# Fitting a minibinder to an archaeal PRC-barrel protein

A tyrosine on one of the target's strands offers a partner both an aromatic ring and a hydroxyl group. It belongs to a PRC-barrel domain-containing protein from Archaea, paired here with a 93-residue minibinder.

Target sequence: MSKAKVIAVAREKLFREGDVKGKYVIDAKGRIIGRVKGLVLSQDGKDFGILVTVEKDGIVVDDNLFIRSRDIRAISDVVLLDVIVDVTEVAEEKASE

Starting binder: SALRLAFLAEFRRRVAEMPPAERRERREELRELREFVRENPDPDEPAPPLSEQPSPGYPRPYVAARRPSSAAERREALAGFDRLADEMERILQ

Predicted starting complex, target first:
Amino acid sequence: MSKAKVIAVAREKLFREGDVKGKYVIDAKGRIIGRVKGLVLSQDGKDFGILVTVEKDGIVVDDNLFIRSRDIRAISDVVLLDVIVDVTEVAEEKASE
Amino acid sequence: SALRLAFLAEFRRRVAEMPPAERRERREELRELREFVRENPDPDEPAPPLSEQPSPGYPRPYVAARRPSSAAERREALAGFDRLADEMERILQ
């Protein structure tokens, strides 16, 4: 039985939520877009990813951007994405709400 | 941008506190990341459906995540990552 083979596979880097939370997130263009807010699962448990607090010019523009695991290219000192994150600044109506 | 400056400043602080062995490990990890990115520049798969987003006609700022849509955009994306990785590598020296 090849127990040594199983042990070798178990040496890949694994990340818990505490290890990822707060890391800067880099989109596919190398732009720093924000930080990891936390890890999340979809309601059916079949999808996994991160929530990102997206900032632009010192302002939080989206506090719950969901990036699915399939769009995460790598996790290291940063979280690198496979996707470009665009902030579309249309005229924002001033809310009297 | 302000986030890029904040990230690099924080990264410099953390690297200054790293023992030499940890700094070497981080350099190796960055080299591996750069190699991984170059070997897997973009999947040939069709673009996935966009994340949930406001309607395009909705007059509010919103954030969209999408894959690069052309060879030129893919090259620009790799160049952007390479510039950031170059900065990180200099800090790790």

Every structure and binding outcome here is computed, and none is measured.

The starting binder lays three helices against the target and pairs a short strand with the target's own. Each round mutates the working design, the best so far, and is compared with it. Target residues are always marked as such; all others are the binder's.

## The helices and nearby loops

Round 1. True or false: the R14N, R67H, L84H variant is predicted to bind less tightly than the working design?

Result: True, and no reliable complex emerges. Beforehand, R14 on helix 1 grazes target D77, loop residue R67 forms a salt bridge with target D71, and L84 on helix 3 rests against target I26. Histidine is mostly uncharged yet polar, so it may replace both the arginine and the leucine poorly, but the three effects cannot be separated.

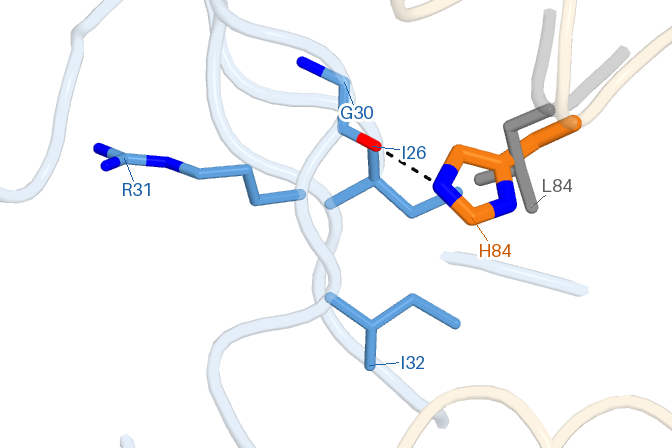
L84H, with the old side chain in gray, the new one in orange, and target I26, G30, R31 and I32 in blue. Here and below, any dashes link polar atoms that lie close in one sampled model; a bond that most other predictions lack is treated as absent in the text.

Round 2. How does E29Y affect predicted affinity?

Result: There is no discernible effect. This helix 2 position trades its salt bridge with target K13 for a glancing contact with target A74. Meanwhile P48 meets target R70, and R26 no longer sits near the like charge of target K13, which may offset the loss.

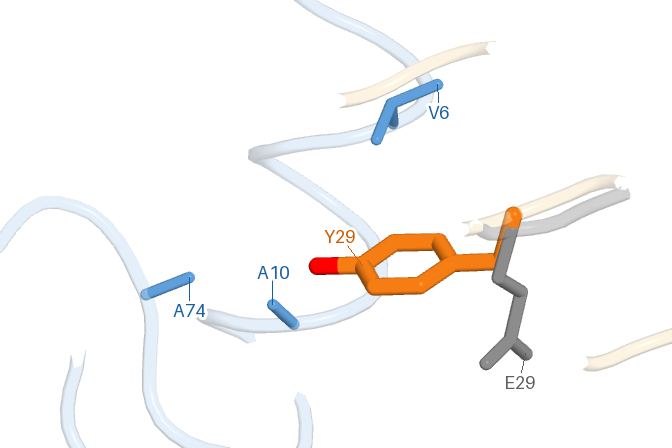
E29Y near target V6, A10 and A74, with the old binder laid onto the new pose.

Round 3. Briefly: what does V37Y do to modelled binding?

Result: Essentially nothing. V37 on helix 2 lies against target R73 and makes a backbone hydrogen bond to it, whereas tyrosine only brushes target R73 and D82. Elsewhere, L33 gains contact with target A74, and R14 approaches the like charge of target K23. These shifts do not obviously explain the tie.

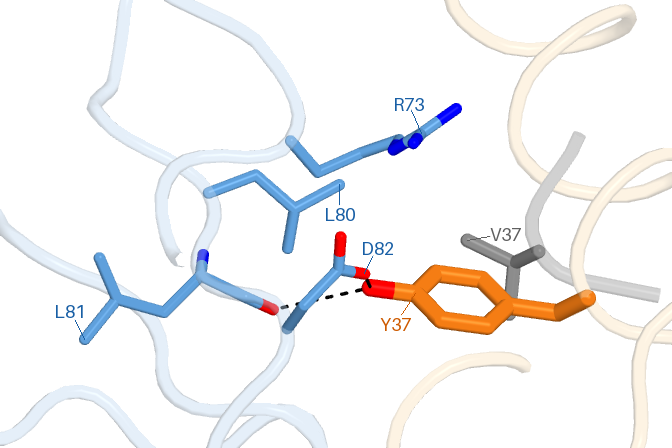
V37Y beside target R73, L80 and D82, with the old binder overlaid on the new pose.

Round 4. Is the F7T variant predicted to be a stronger or weaker binder?

Result: Far weaker, with no dependable placement on the target. F7 on helix 1 normally nestles among target Y24, I32 and V78. Threonine is small and partly polar, and probably cannot cover this hydrophobic patch. As the only mutation, it accounts for the whole loss.

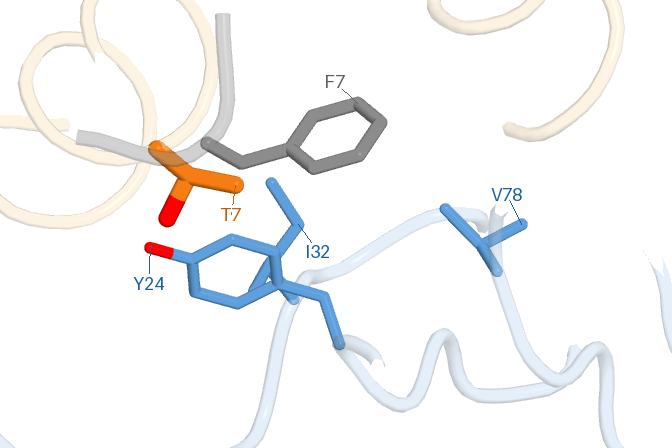
F7T with target Y24, I32 and V78.

Round 5. True or false: A6V, F7W and E29F together loosen predicted binding?

Result: True, and the bound arrangement becomes uncertain. In the working design, A6 skims target Y24, F7 fills the adjoining patch, and E29 pairs with target K13. Position 29 tolerates an aromatic ring in round 2, so crowding by valine and tryptophan on helix 1 is a plausible cause, though unproven.

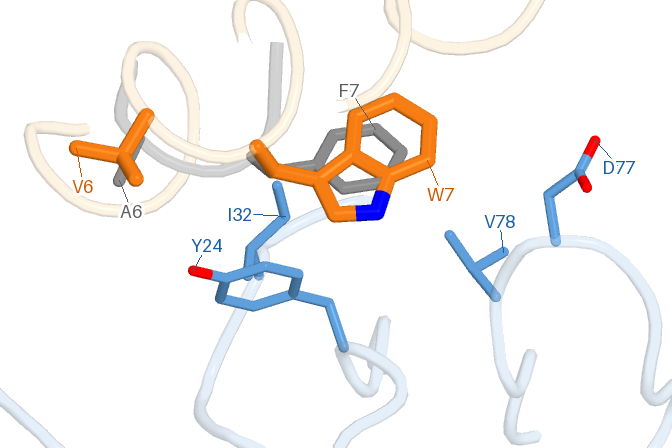
F7W and A6V with target Y24, I32, D77 and V78.

## The strand and its surroundings

Round 6. What effect do L33V and R60W have on computed affinity?

Result: None that stands out, so the starting binder remains the working design. Shortening L33 on helix 2 moves its contact from target L80 to target A74. In the loop before the strand, tryptophan leans on target V90, which arginine hardly reaches, and elsewhere E73 gains a salt bridge with target K29. New contacts need not add up to a gain.

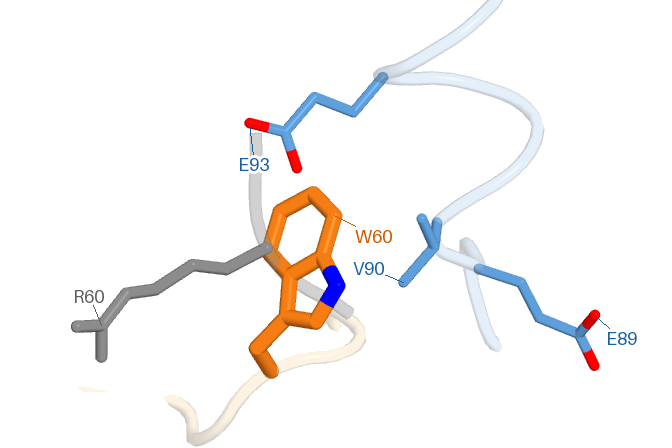
R60W near target E89, V90 and E93, with the old binder laid onto the new pose.

Round 7. In brief, what do A64Q and A65V mean for predicted binding?

Result: They improve it, and both enter the working design. Position 64 keeps its backbone hydrogen bond with target D86. At position 65, alanine touches only target V83, while valine also reaches target L65 and I67. Valine suits strands, and its branched side chain may fill this hydrophobic space better, although neither mutation is tested alone. R67 also gains contact with target V83, and E73 pairs with target K29.

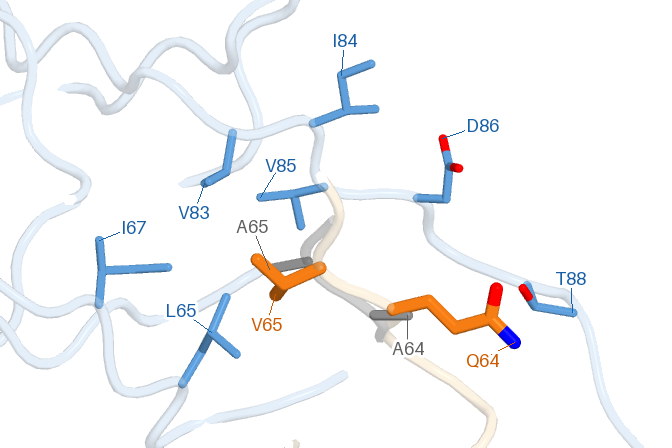
A65V and A64Q with target L65, I67, V83 and D86.

Round 8. Is the L3Y, L50M, L84I variant expected to bind more strongly or more weakly?

Result: More weakly. L3 on helix 1 contacts target I32, I33 and E55, and tyrosine keeps only the two isoleucines. Loop position 50 makes no lasting contact either way. I84 adds target I32 to its contact with target I26, and P68 meets target A28. The bulkier tyrosine may fit less well, but the contacts do not settle the cause.

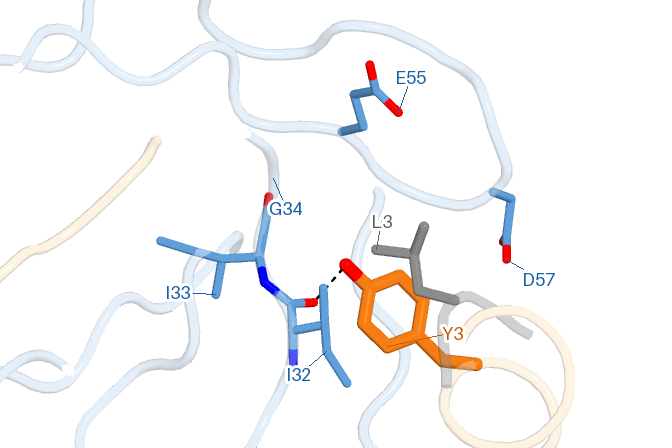
L3Y near target I32, I33 and E55, with the old binder overlaid on the new pose.

Round 9. True or false: with L3Y and R67H, the binder is predicted to hold less tightly?

Result: True, by a wide margin, and no trustworthy complex forms. L3 had rested on target I32, I33 and E55, while R67 had paired with target D71 and touched target V83. L3Y still allows a defined complex in round 8, whereas both variants containing R67H lack one. That suggests arginine's reach and positive charge matter here.

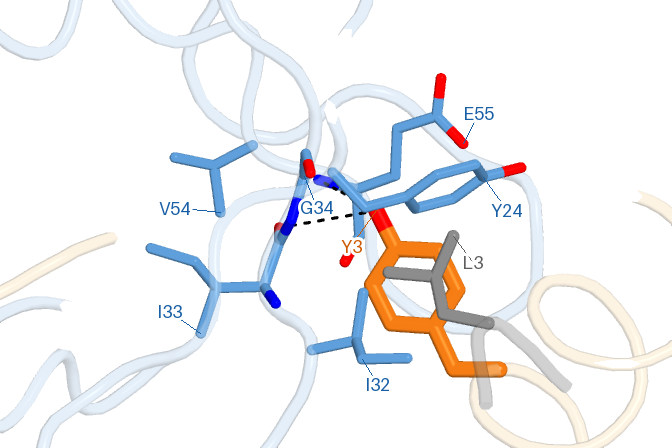
L3Y with target Y24, I32, I33 and E55.

## Helix 2, the long loop and other contacts

Round 10. How does predicted affinity respond to E32F, F36E and P56G?

Result: It increases greatly, and all three are carried forward. On helix 2, position 32 has no stable target contact before or after. F36 lies against target V6 and R73, whereas E36 makes a backbone hydrogen bond to that arginine.

In the loop, P56 has no steady partner, but G56 forms a backbone hydrogen bond with target F66. Neighbouring S55 now touches target I67 and hydrogen-bonds to target D71 and the backbone of target R68, while V63 loses target D62. Glycine brings flexibility and a backbone NH that proline lacks, which may let the loop settle, but the credit belongs to the trio.

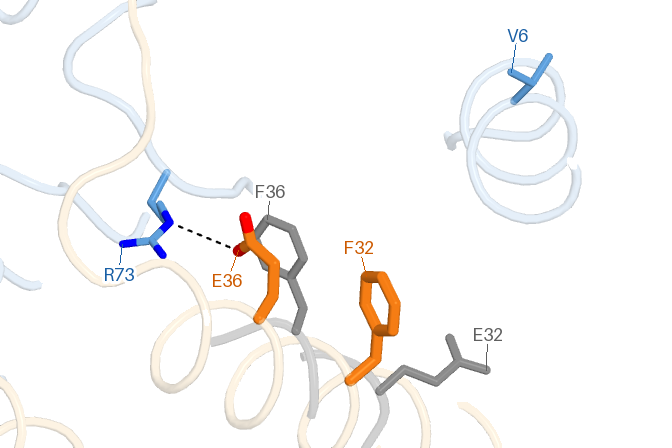
F36E and E32F with target V6 and R73.

Round 11. Briefly: how do L33A and E73V bear on modelled binding?

Result: They impair it severely. Alanine loses the contacts of L33 with target A74 and L80. On helix 3, E73 lies against target K29 and I84 and forms a salt bridge with the lysine; valine merely grazes the isoleucine. The links from E10 to target R35 and from R60 to target D62 and N64 also disappear. Lost hydrophobic cover and lost charge pairing could both contribute.

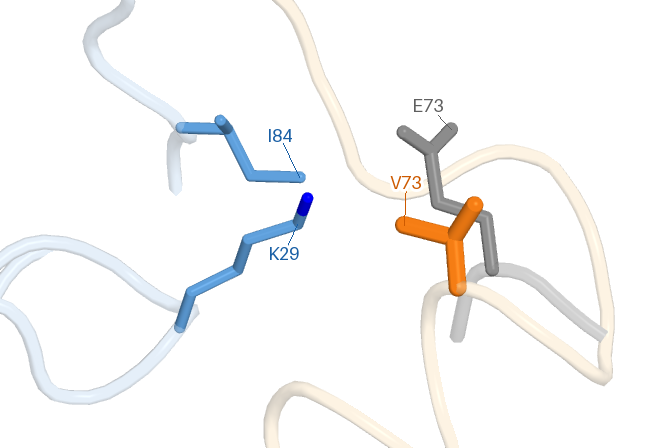
E73V with target K29 and I84.

Round 12. Do A6Y and R60Y make a stronger or weaker predicted binder?

Result: Neither; it is about on par, and is not kept. Position 6 still only brushes target Y24. Y60 gives up the salt bridge with target D62 and the hydrogen bond to the backbone of target N64, and S55 loses the contacts it gains in round 10. Those loop interactions therefore seem dispensable.

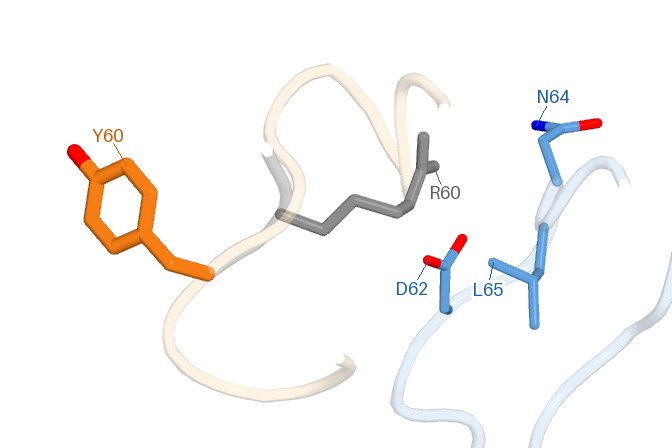
R60Y with target D62, N64 and L65.

## Helices 1 and 3 and the strand

Round 13. True or false: F7V, Y62N and R66V reduce predicted binding strength?

Result: True, sharply, and the binder cannot be placed with confidence. F7 had covered target Y24, I32 and V78. Y62 had touched target V90 and paired backbones with target T88, while R66 had paired backbones with target I84, lain against it and formed a salt bridge with target D86. Given round 4, losing the ring at position 7 may be enough, so the other two mutations are hard to judge.

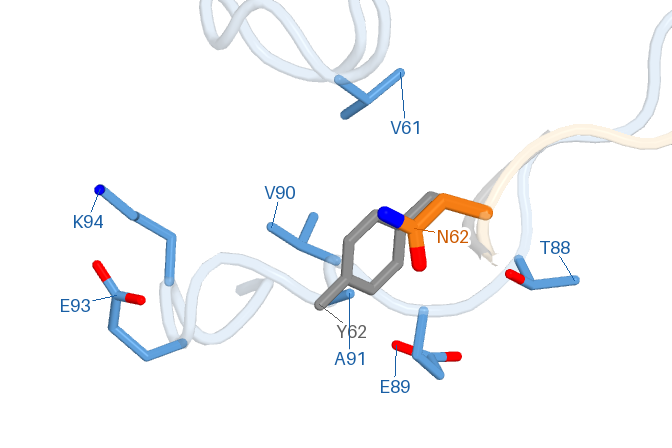
Y62N with target V61, T88 and V90.

Round 14. What happens to computed affinity with R4L and L84I?

Result: No discernible change, and neither is retained. R4 on helix 1 only skirts target G30 and I32, whereas leucine settles on that isoleucine. I84 reaches it too, while keeping target I26. Extra hydrophobic contact here seems to add little, and the tolerance of L84I points to the other mutations in round 8.

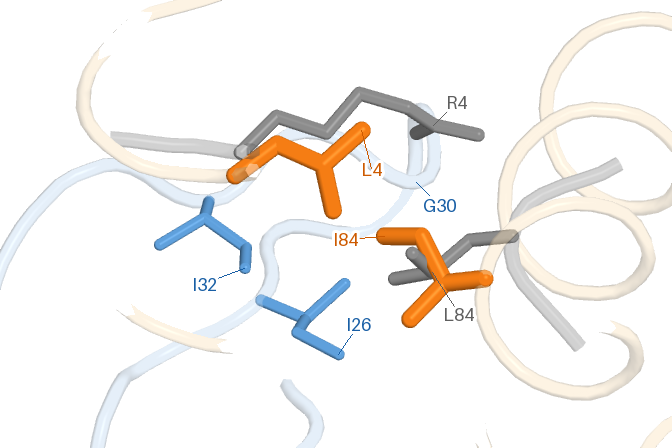
L84I and R4L with target I26, G30 and I32.

Round 15. In short, what do F7E and P49K do to expected binding?

Result: They impair it greatly, leaving no reliable bound structure. Loop residue P49 had only fleeting contact with target R68, though a lysine there might repel it. The likelier problem is F7E, which offers a charged carboxylate to the hydrophobic patch of target Y24, I32 and V78.

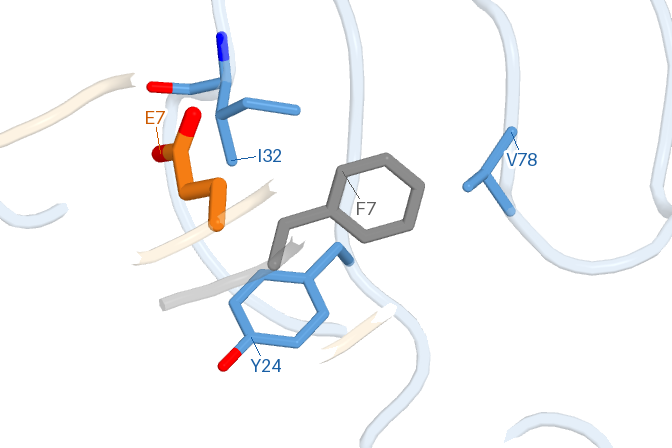
F7E with target Y24, I32 and V78, the variant laid onto the earlier design's pose.

Round 16. Is the F81W variant predicted to be stronger or weaker than the working design?

Result: Stronger, and the mutation is kept. F81 on helix 3 contacts target L80 and shares a backbone hydrogen bond with target K29. Tryptophan loses that bond but spans both target I26 and L80, so its larger ring probably covers this hydrophobic surface more fully.

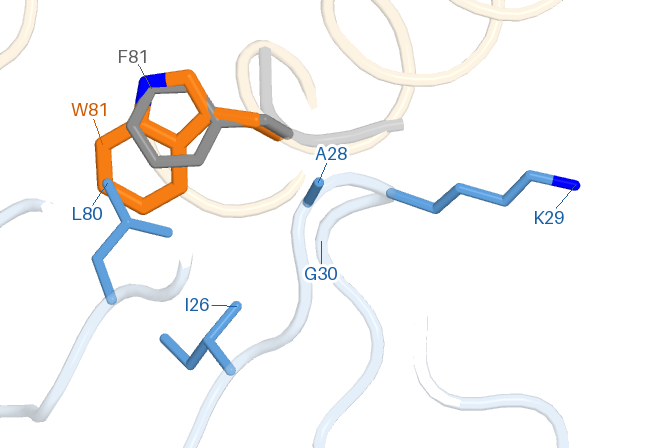
F81W with target I26, K29 and L80.

## The whole interface

The best design carries E32F, F36E, P56G, A64Q, A65V and F81W. It is predicted to bind far better than the start, with a confidently modelled interface.

Final binder: SALRLAFLAEFRRRVAEMPPAERRERREELRFLREEVRENPDPDEPAPPLSEQPSGGYPRPYVQVRRPSSAAERREALAGWDRLADEMERILQ

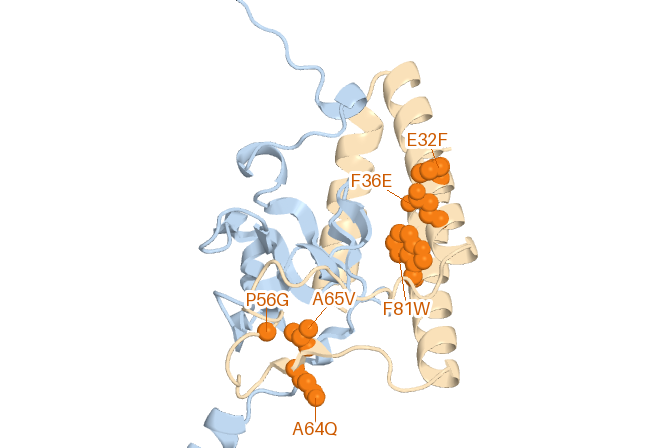
The final complex, with the target in pale blue, the binder in pale orange and the side chains that differ from the start as orange spheres.

The predictions favor well-fitted hydrophobic side chains: phenylalanine at position 7 against target Y24, I32 and V78, and tryptophan at 81 across target I26 and L80. Single mutations support both. Grouped mutations suggest valine at 65 beside glutamine at 64, on a strand paired with target I84 and D86, and leucine at 3 and 33, with valine tolerated at 33. F32, E36 and G56 are favored as a set.

Among charged residues, the predictions favor keeping R67 opposite target D71 and E73 opposite target K29, though neither is tested alone. The salt bridges of E29 and R60 appear expendable. Above all, avoid a small or charged residue at position 7, and be wary of extra bulk at 3 or 7, histidine at 67, and trimming L33 while removing the charge of E73.